An exposed β-strand edge poses a particular problem in recognition: its backbone offers hydrogen bonds to almost any extended chain, so a partner must also suit the side chains around it. The site on this target, a glycosyltransferase 2-like domain-containing protein, consisted of such a strand bordered by helices and loops, with both nonpolar and charged groups on display.

Target sequence: MSVVIPTLPANDHEQVVTDLRNQTMTAFEVVVVDDAKLDICEARNAGIEAATADTIALTDDDCRPPHDWVAQADEALSDGDAICIEGSVEGGRTYHGEGLYVGCNLVFDRETALSVGGFDSEYAGWRDDTEFGWRMESHGTCRYDPNLLMYHPDRTRATIDDEKEARLRREYPARYRERIVPHTTVGRVNDWLWRRGFWNTVDRVRYVGGRR

Starting binder, a 70-residue minibinder: MIYFKILLPVEDLRKFSRDEVREFIAENLGYPFRFDLIPSGKNYVLTVEDIDDAYEARMRVKRRLLEKAA

Predicted structure:
């Protein structure tokens, strides 16, 4: 198991390092990338390349891994049929698995991640993790594991980047419609109508509403 | 055993040979720490066992090395 943490020289990451020292599993490596010249995608890719284990567990410098996080990450791929696992996120930010791949809690096969080209800097700072996960889905089984939990206490969210969002929609129109549209205002209206049976008589769009 | 890996960009250290970088790390890391320095692509990969305050010592050594190279 190799844990990869992208950071910056100015960022304080002592807490995540302390949490990793206190894991129930003690046989793993931690790759810290703190190069100010690299974007988040380049930093993650550099860590994946420098890793020596077959399995990568990815978190961020402002996260708090639970005591069993490395053990849960190791178990998540132990069945041998998945190449990428997304976990859950709690605290100031929340995520409960909808195929969007939050970069603070991912576990994946190293060689497969390198073969798909790693994280794409065209998405650096917005949707870089989602776009990576969707490329992994084209190369093998990917799943959500709710037992793989990460705490993210900071409520600050990344700034929305309309150009990168439009690029994601253009490059992945089917996945975007299936997974992102249901969480918009339009998706909520469709789900509301669906629960009242409205689409039973007007199902020409063939849209499978939001997942719940 | 937990191992920490820290990346040192080769380009930032182009003033120094690998042996000079290794010697600087050995002098500044201190006695109880064991380390490996292995080139990997655009970086030297500094690997140190997590014994006592080994991580903090590595970050201190990296900072001093980059300042010297600046």
């Amino acid at each position: 198991m190799s844990v990869v943490i992208p950071t910056l020289p100015a960022n304080d990451h002592e807490q995540v390092v302390t949490d990793l020292r206190n894991q129930t599993m003690t046989a793993f490596e931690v790759v810290v990338v703190d190069d100010a010249k690299l974007d988040i995608c380049e930093a993650r890719n550099a860590g994946i390349e420098a890793a020596t284990a077959d399995t990568i567990a990815l978190t961020d410098d402002d996260c708090r891994p639970p005591h069993d996080w490395v053990a849960q990450a190791d178990e998540a791929l132990s069945d041998g049929d998945a190449i990428c696992i997304e976990g859950s996120v709690e605290g100031g930010r929340t995520y409960h698995g909808e195929g969007l791949y939050v970069g603070c809690n991912l576990v994946f096969d190293r060689e497969t991640a390198l073969s798909v080209g790693g994280f794409d800097s065209e998405y650096a700072g917005w949707r870089d993790d989602t776009e990576f996960g969707w490329r992994m889905e084209s190369h093998g089984t990917c799943r959500y594991d709710p037992n793989l939990l990460m705490y993210h206490p900071d409520r600050t969210r990344a700034t929305i980047d309309d150009e990168k969002e439009a690029r994601l929609r253009r490059e992945y129109p089917a996945r975007y419609r299936e997974r992102i549209v249901p969480h918009t205002t339009v998706g909520r209206v469709n789900d509301w109508l669906w629960r009242r049976g409205f689409w039973n008589t007007v199902d020409r769009v063939r849209y499978v509403g939001g997942r719940r | 055993m937990i191992y920490f890996k820290i990346l040192l960009p080769v380009e930032d250290l182009r003033k120094f040979s690998r042996d000079e970088v290794r010697e600087f790390i050995a002098e500044n890391l201190g006695y109880p720490f064991r380390f490996d320095l292995i080139p990997s692509g655009k970086n030297y990969v500094l690997t140190v066992e997590d014994i006592d305050d080994a991580y903090e010592a590595r970050m201190r050594v990296k900072r001093r090395l980059l300042e010297k190279a600046a």

The binder's first strand paired with target residues F28 to V32, and its second helix lay near target H13 and D34. All structures and effects described here came from computation, and none was measured by experiment. Each mutant was made from, and compared with, the best design so far, called the reference.

The first mutant combined Y3L and P9V in the binder's first strand. Y3 had made backbone hydrogen bonds with target F28 and V30, while P9 only grazed target D35 and K37. For this variant, predicted affinity declined sharply. No reliable binding mode emerged, so the contacts could not explain the loss.

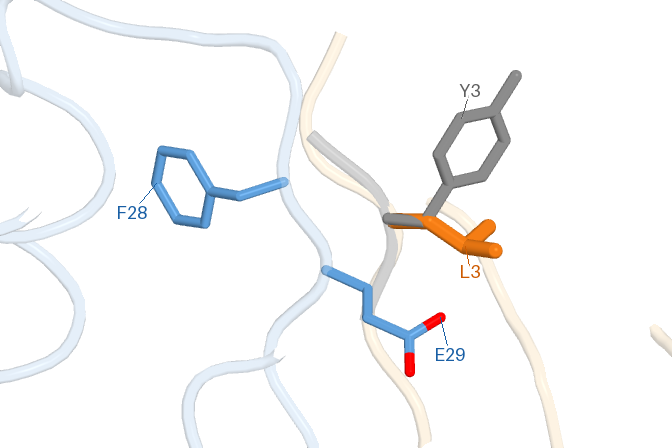
Y3L beside target F28 and E29, with the old side chain in gray, the new in orange and target residues in blue. The close-ups each come from a single predicted structure, whose polar contacts are dashed; the discussion ignores those that don't recur across predictions.

L65A shortened a second-helix residue that had no persistent contact with the target. The model suggested that it left affinity far higher, and the mutant became the reference. A65 made no contact either, but binder F4 reached target R21, binder I51 met target V32, and binder R58 replaced K62 as the salt-bridge partner of target D34. The smaller side chain may have let the helix settle differently.

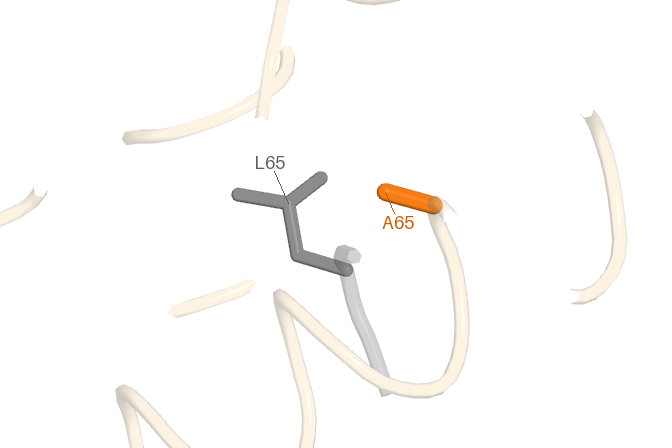
L65A, with the earlier binder superimposed on the mutant's pose and no target residue near enough to draw.

I2A and D12E altered two binder loops. I2 had rested against target R21, T26 and F28, and D12 had formed a salt bridge with target K37. With both in place, the binder was predicted to bind less well. E12 kept the bridge, but A2 touched only F28, and the backbone bonds to T26 vanished. Lost nonpolar contact was the likelier cause.

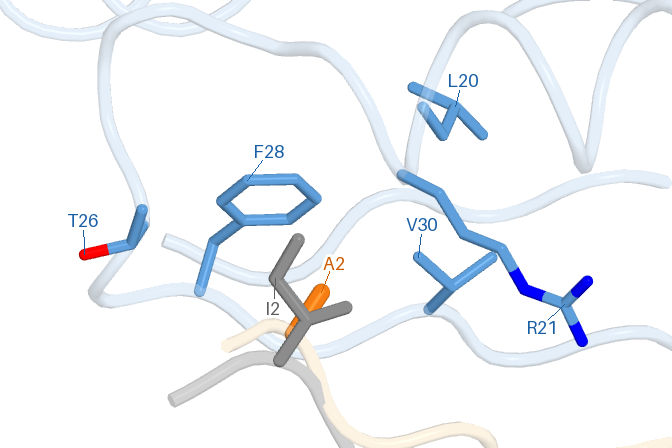
I2A with target L20, R21, T26, F28 and V30.

The next mutant paired L7E with D12E. In the first strand, L7 had lain against target V33 and A46, while D12 bridged to target K37. Predicted affinity fell steeply, and no dependable pose was found. A carboxylate would be costly to bury on that nonpolar patch, although L7E was not tested alone.

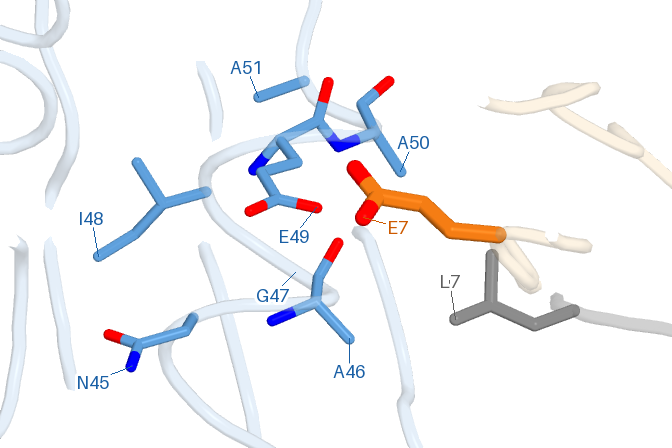
L7E, superimposed on the earlier design's pose, beside target N45 to A51.

Y3R and Y55Q replaced two tyrosines: Y3, backbone-paired with target F28 and V30, and second-helix Y55, which leaned on target H13 and hydrogen-bonded to it. The model put affinity far lower. R3 preserved the pairing, and binder L7 added backbone bonds, but Q55 lost H13 and the salt bridge to target K37 disappeared. Removing the ring from H13 probably contributed.

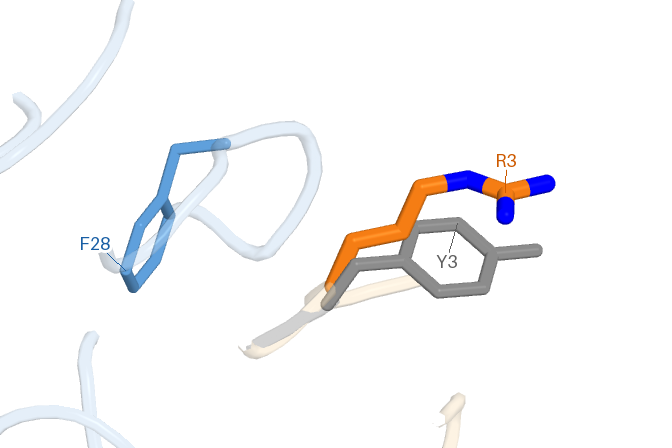
Y3R beside target F28.

Y3R was then combined with I38T. Y3 had paired with the target strand, whereas I38, in a binder loop, had no lasting contact. The binder was expected to bind better, and both edits entered the reference. T38 settled against target E49 and A50, and binder P39 and S40 also engaged E49. This new foothold apparently outweighed lost backbone bonds to target T26 and F28 and a lost salt bridge to target R21, though neither edit could be credited alone.

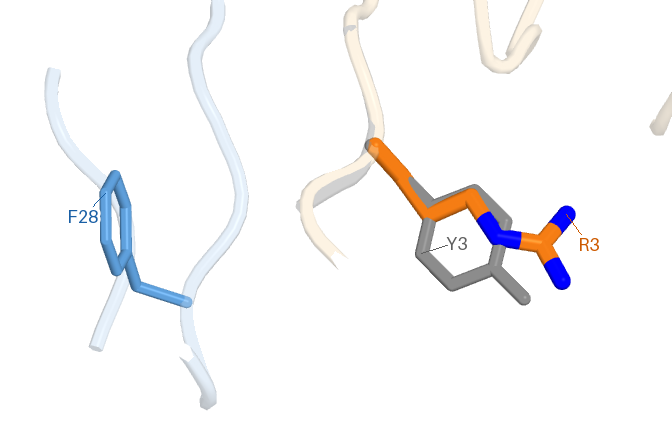
Y3R next to target F28.

R3F and L7K changed the first strand, where R3 had bonded through its backbone to target V30 and L7 had covered target V33 and A46. Computed affinity dropped sharply. F3 kept the backbone bond, while K7 retained the leucine's contacts and added a salt bridge to target D35. The contacts showed no obvious defect, but as with L7E, charge on a nonpolar patch was a possible cause.

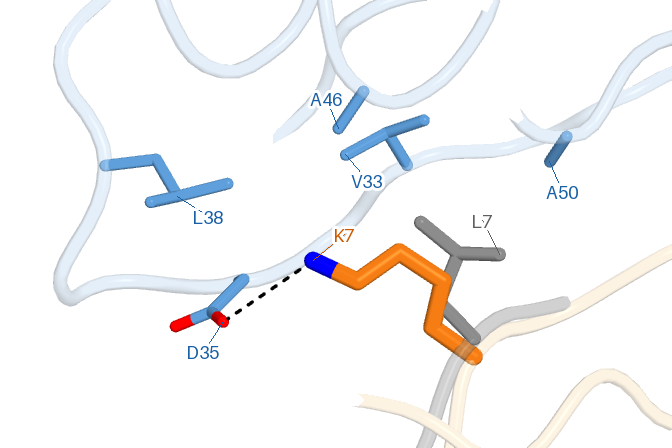
L7K with target V33, D35, L38, A46 and A50.

L66V altered a second-helix residue that made no regular contact with the target. The model left affinity about where it was. V66 likewise stayed clear of the interface.

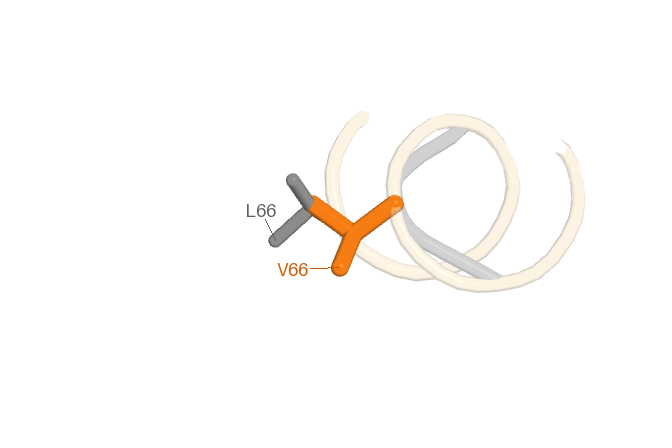
L66V, with no target residue close enough to show.

K5R and I6M changed neighbors in the first strand. K5 had lain along target E29 and V31, formed a salt bridge with E29, and hydrogen-bonded to T52 and the backbones of V30, V32 and A50; I6 only brushed target V32. With both edits, the binder was predicted to bind worse. M6 remained peripheral, R5 lost the bridge and the T52 bond, and binder V45 left target A50. The bulkier guanidinium may have fitted poorly.

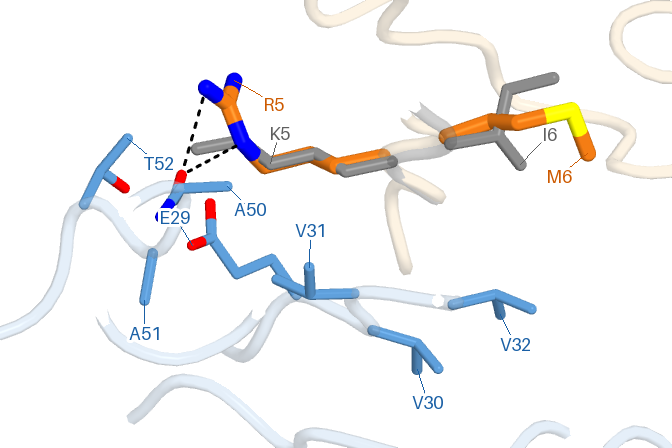
K5R and I6M with target E29 to V32 and A50 to T52.

P39D replaced the binder loop proline that rested on target E49. Predicted affinity held steady. D39 scarcely reached E49, suggesting that this contact contributed little.

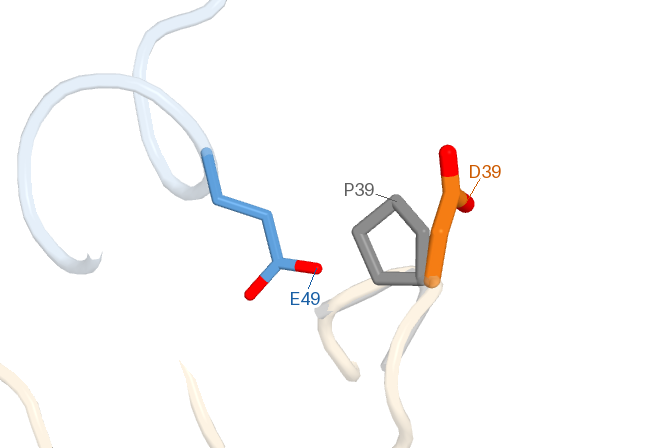
P39D beside target E49.

I51Y enlarged a second-helix residue that had touched target V32. The model suggested lower affinity. Y51 reached target H13 and V17 as well, but it took over the H13 hydrogen bond from binder Y55, and binder F4 lost target R21. The ring seemed to gain its contacts at its neighbors' expense.

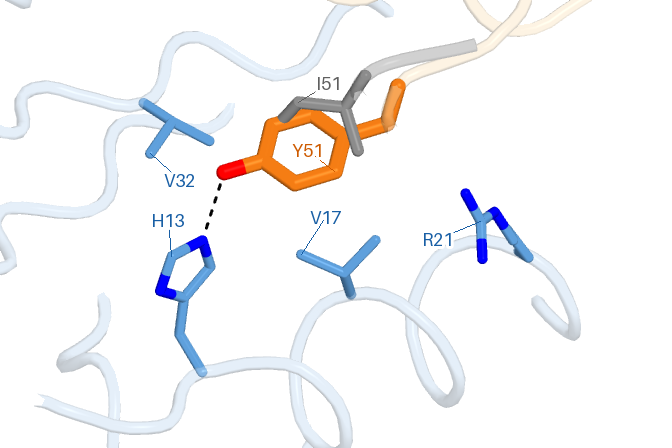
I51Y with target H13, V17, R21 and V32.

K5F and R58V removed two positive charges from the binder: K5 had been paired with target E29, and second-helix R58 with target D34. Binding was predicted to be much weaker. F5 kept the strand pairing but lost the side-chain polar bonds, V58 made no stable contact, and binder V45 again left target A50, although binder R3 picked up E29. Crowding at position 5, the missing D34 bridge, or both could have been responsible.

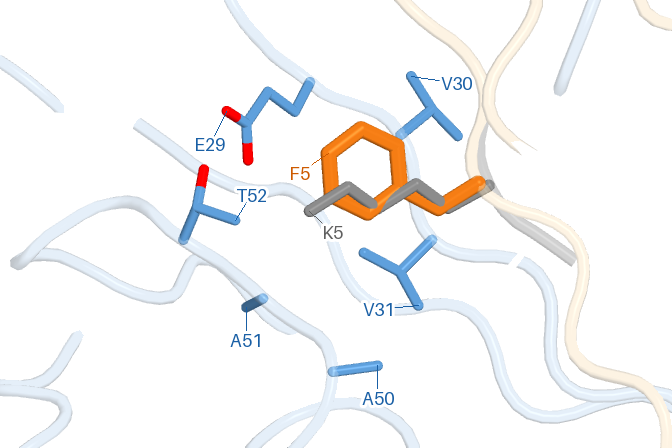
K5F with target E29 to V31 and A50 to T52.

F4D and D50N came next. In the first strand, F4 had nestled among target V17, R21 and V30, while binder loop residue D50 only skimmed R21. Computed affinity declined steeply. D4 hardly met R21 or V30, and N50 had no consistent contact. The loss of the ring's nonpolar surface was the likelier cause.

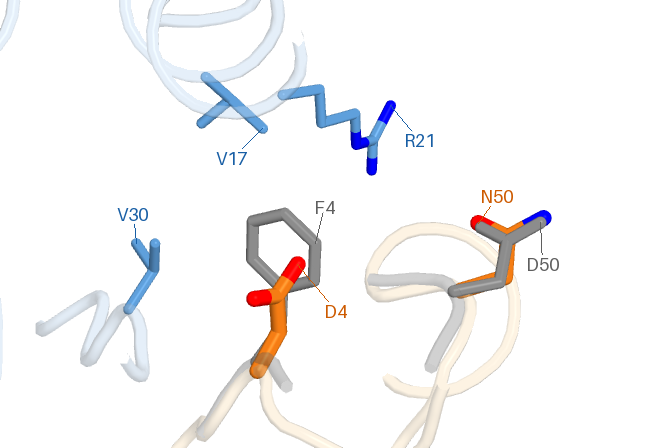
F4D and D50N with target V17, R21 and V30.

F4V and K5A trimmed both the ring that sat among target V17, R21 and V30 and the lysine that bonded to target E29, A50 and T52. The model left affinity essentially unchanged. V4 still touched target V30, A5 kept the backbone pairing and target V31, and binder Y55 gained contact with target D34. The lysine's polar bonds thus appeared dispensable here, which made bulk a better explanation for the earlier losses involving position 5.

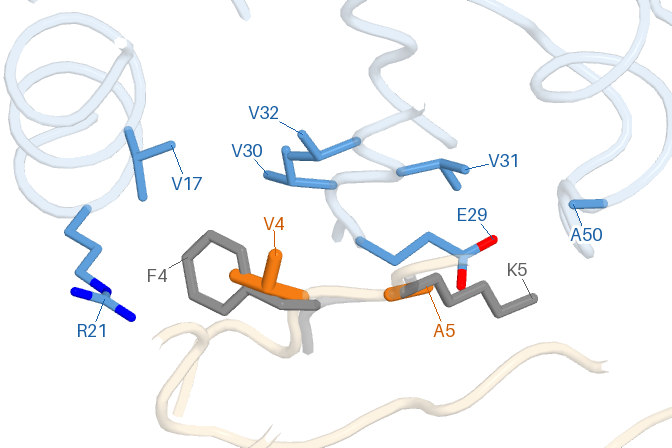
K5A and F4V with target V17, R21, E29 to V32 and A50.

R22K exchanged basic residues in the binder's first helix, at a position without sustained target contact. The binder was expected to bind about as well as before. K22 also stayed out of the interface.

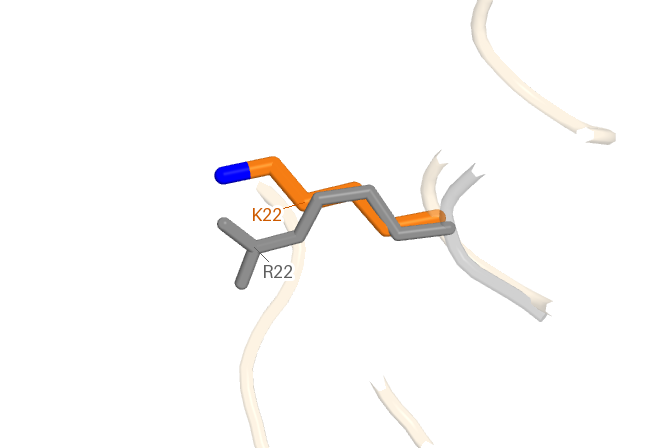
R22K, with no target residue within drawing range.

F4D alone replaced the ring that contacted target V17, R21 and V30. Predicted affinity fell sharply, showing that this edit was damaging without D50N. D4 made only glancing contact. Backbone bonds formed with target T26 and F28, but binder K5 lost its backbone bond to target V32, and binder L7 left target V33. Since valine had been tolerated alongside K5A, the position seemed to need nonpolar character more than size.

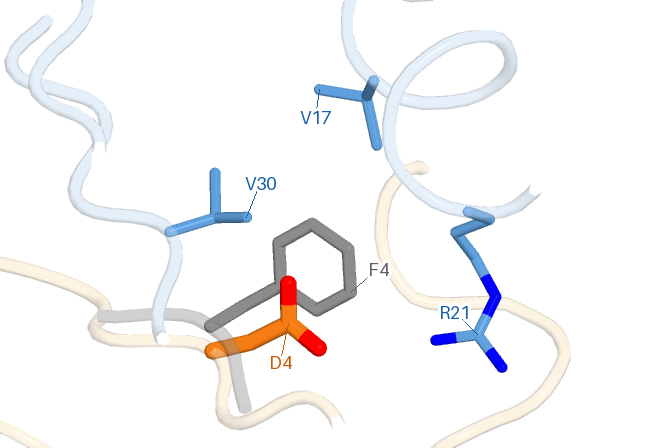
F4D with target V17, R21 and V30.

I2P and R58M replaced the binder loop residue lying on target R21, T26 and F28 and the helix residue bridging to target D34. The model suggested reduced affinity. P2 touched only target F28 and V30, M58 had no steady partner, and a restored salt bridge from binder D50 to target R21 did not compensate. Both edits removed contacts, so either could have contributed.

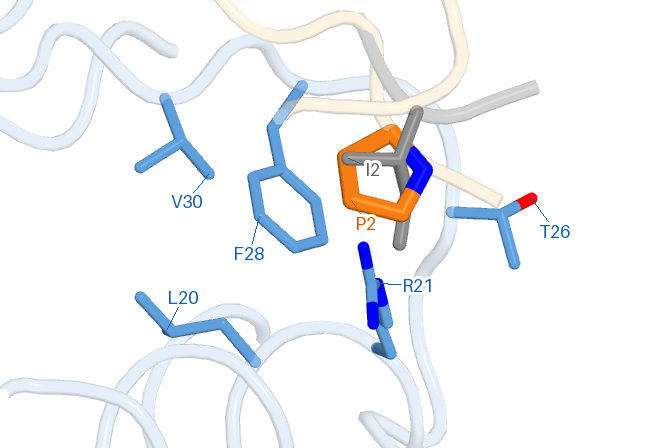
I2P with target L20, R21, T26, F28 and V30.

The best design overall carried L65A, Y3R and I38T. It had a confidently modelled interface and was predicted to bind far better than the starting binder.

Final sequence: MIRFKILLPVEDLRKFSRDEVREFIAENLGYPFRFDLTPSGKNYVLTVEDIDDAYEARMRVKRRALEKAA

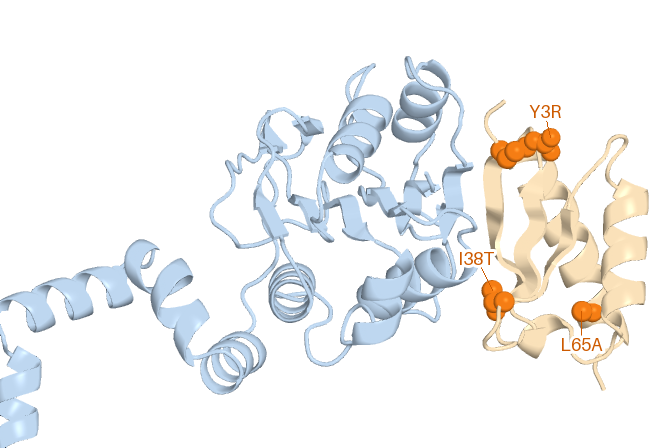
The final complex, with the target in pale blue, the binder in pale orange and side chains that differ from the start as orange spheres.

For this target, the predictions favored a binder strand paired with target V30 and V32 and flanked by nonpolar side chains: isoleucine at binder position 2 against target R21, T26 and F28, phenylalanine or possibly valine at 4 against V30, and leucine at 7 against V33 and A46. Position 5 suited lysine or, together with F4V, alanine. In the second helix, they favored isoleucine at 51 on target V32, tyrosine at 55 on target H13, arginine at 58 beside target D34, and a small alanine at 65, away from the interface. Threonine at 38, introduced with arginine at 3, added contact with target E49 and A50. The clearest thing to avoid was aspartate at binder position 4, followed by a large ring at 51 and, on the weaker evidence of paired edits, charge at 7, bulk at 5, and loss of the side-chain contacts at 2, 55 or 58.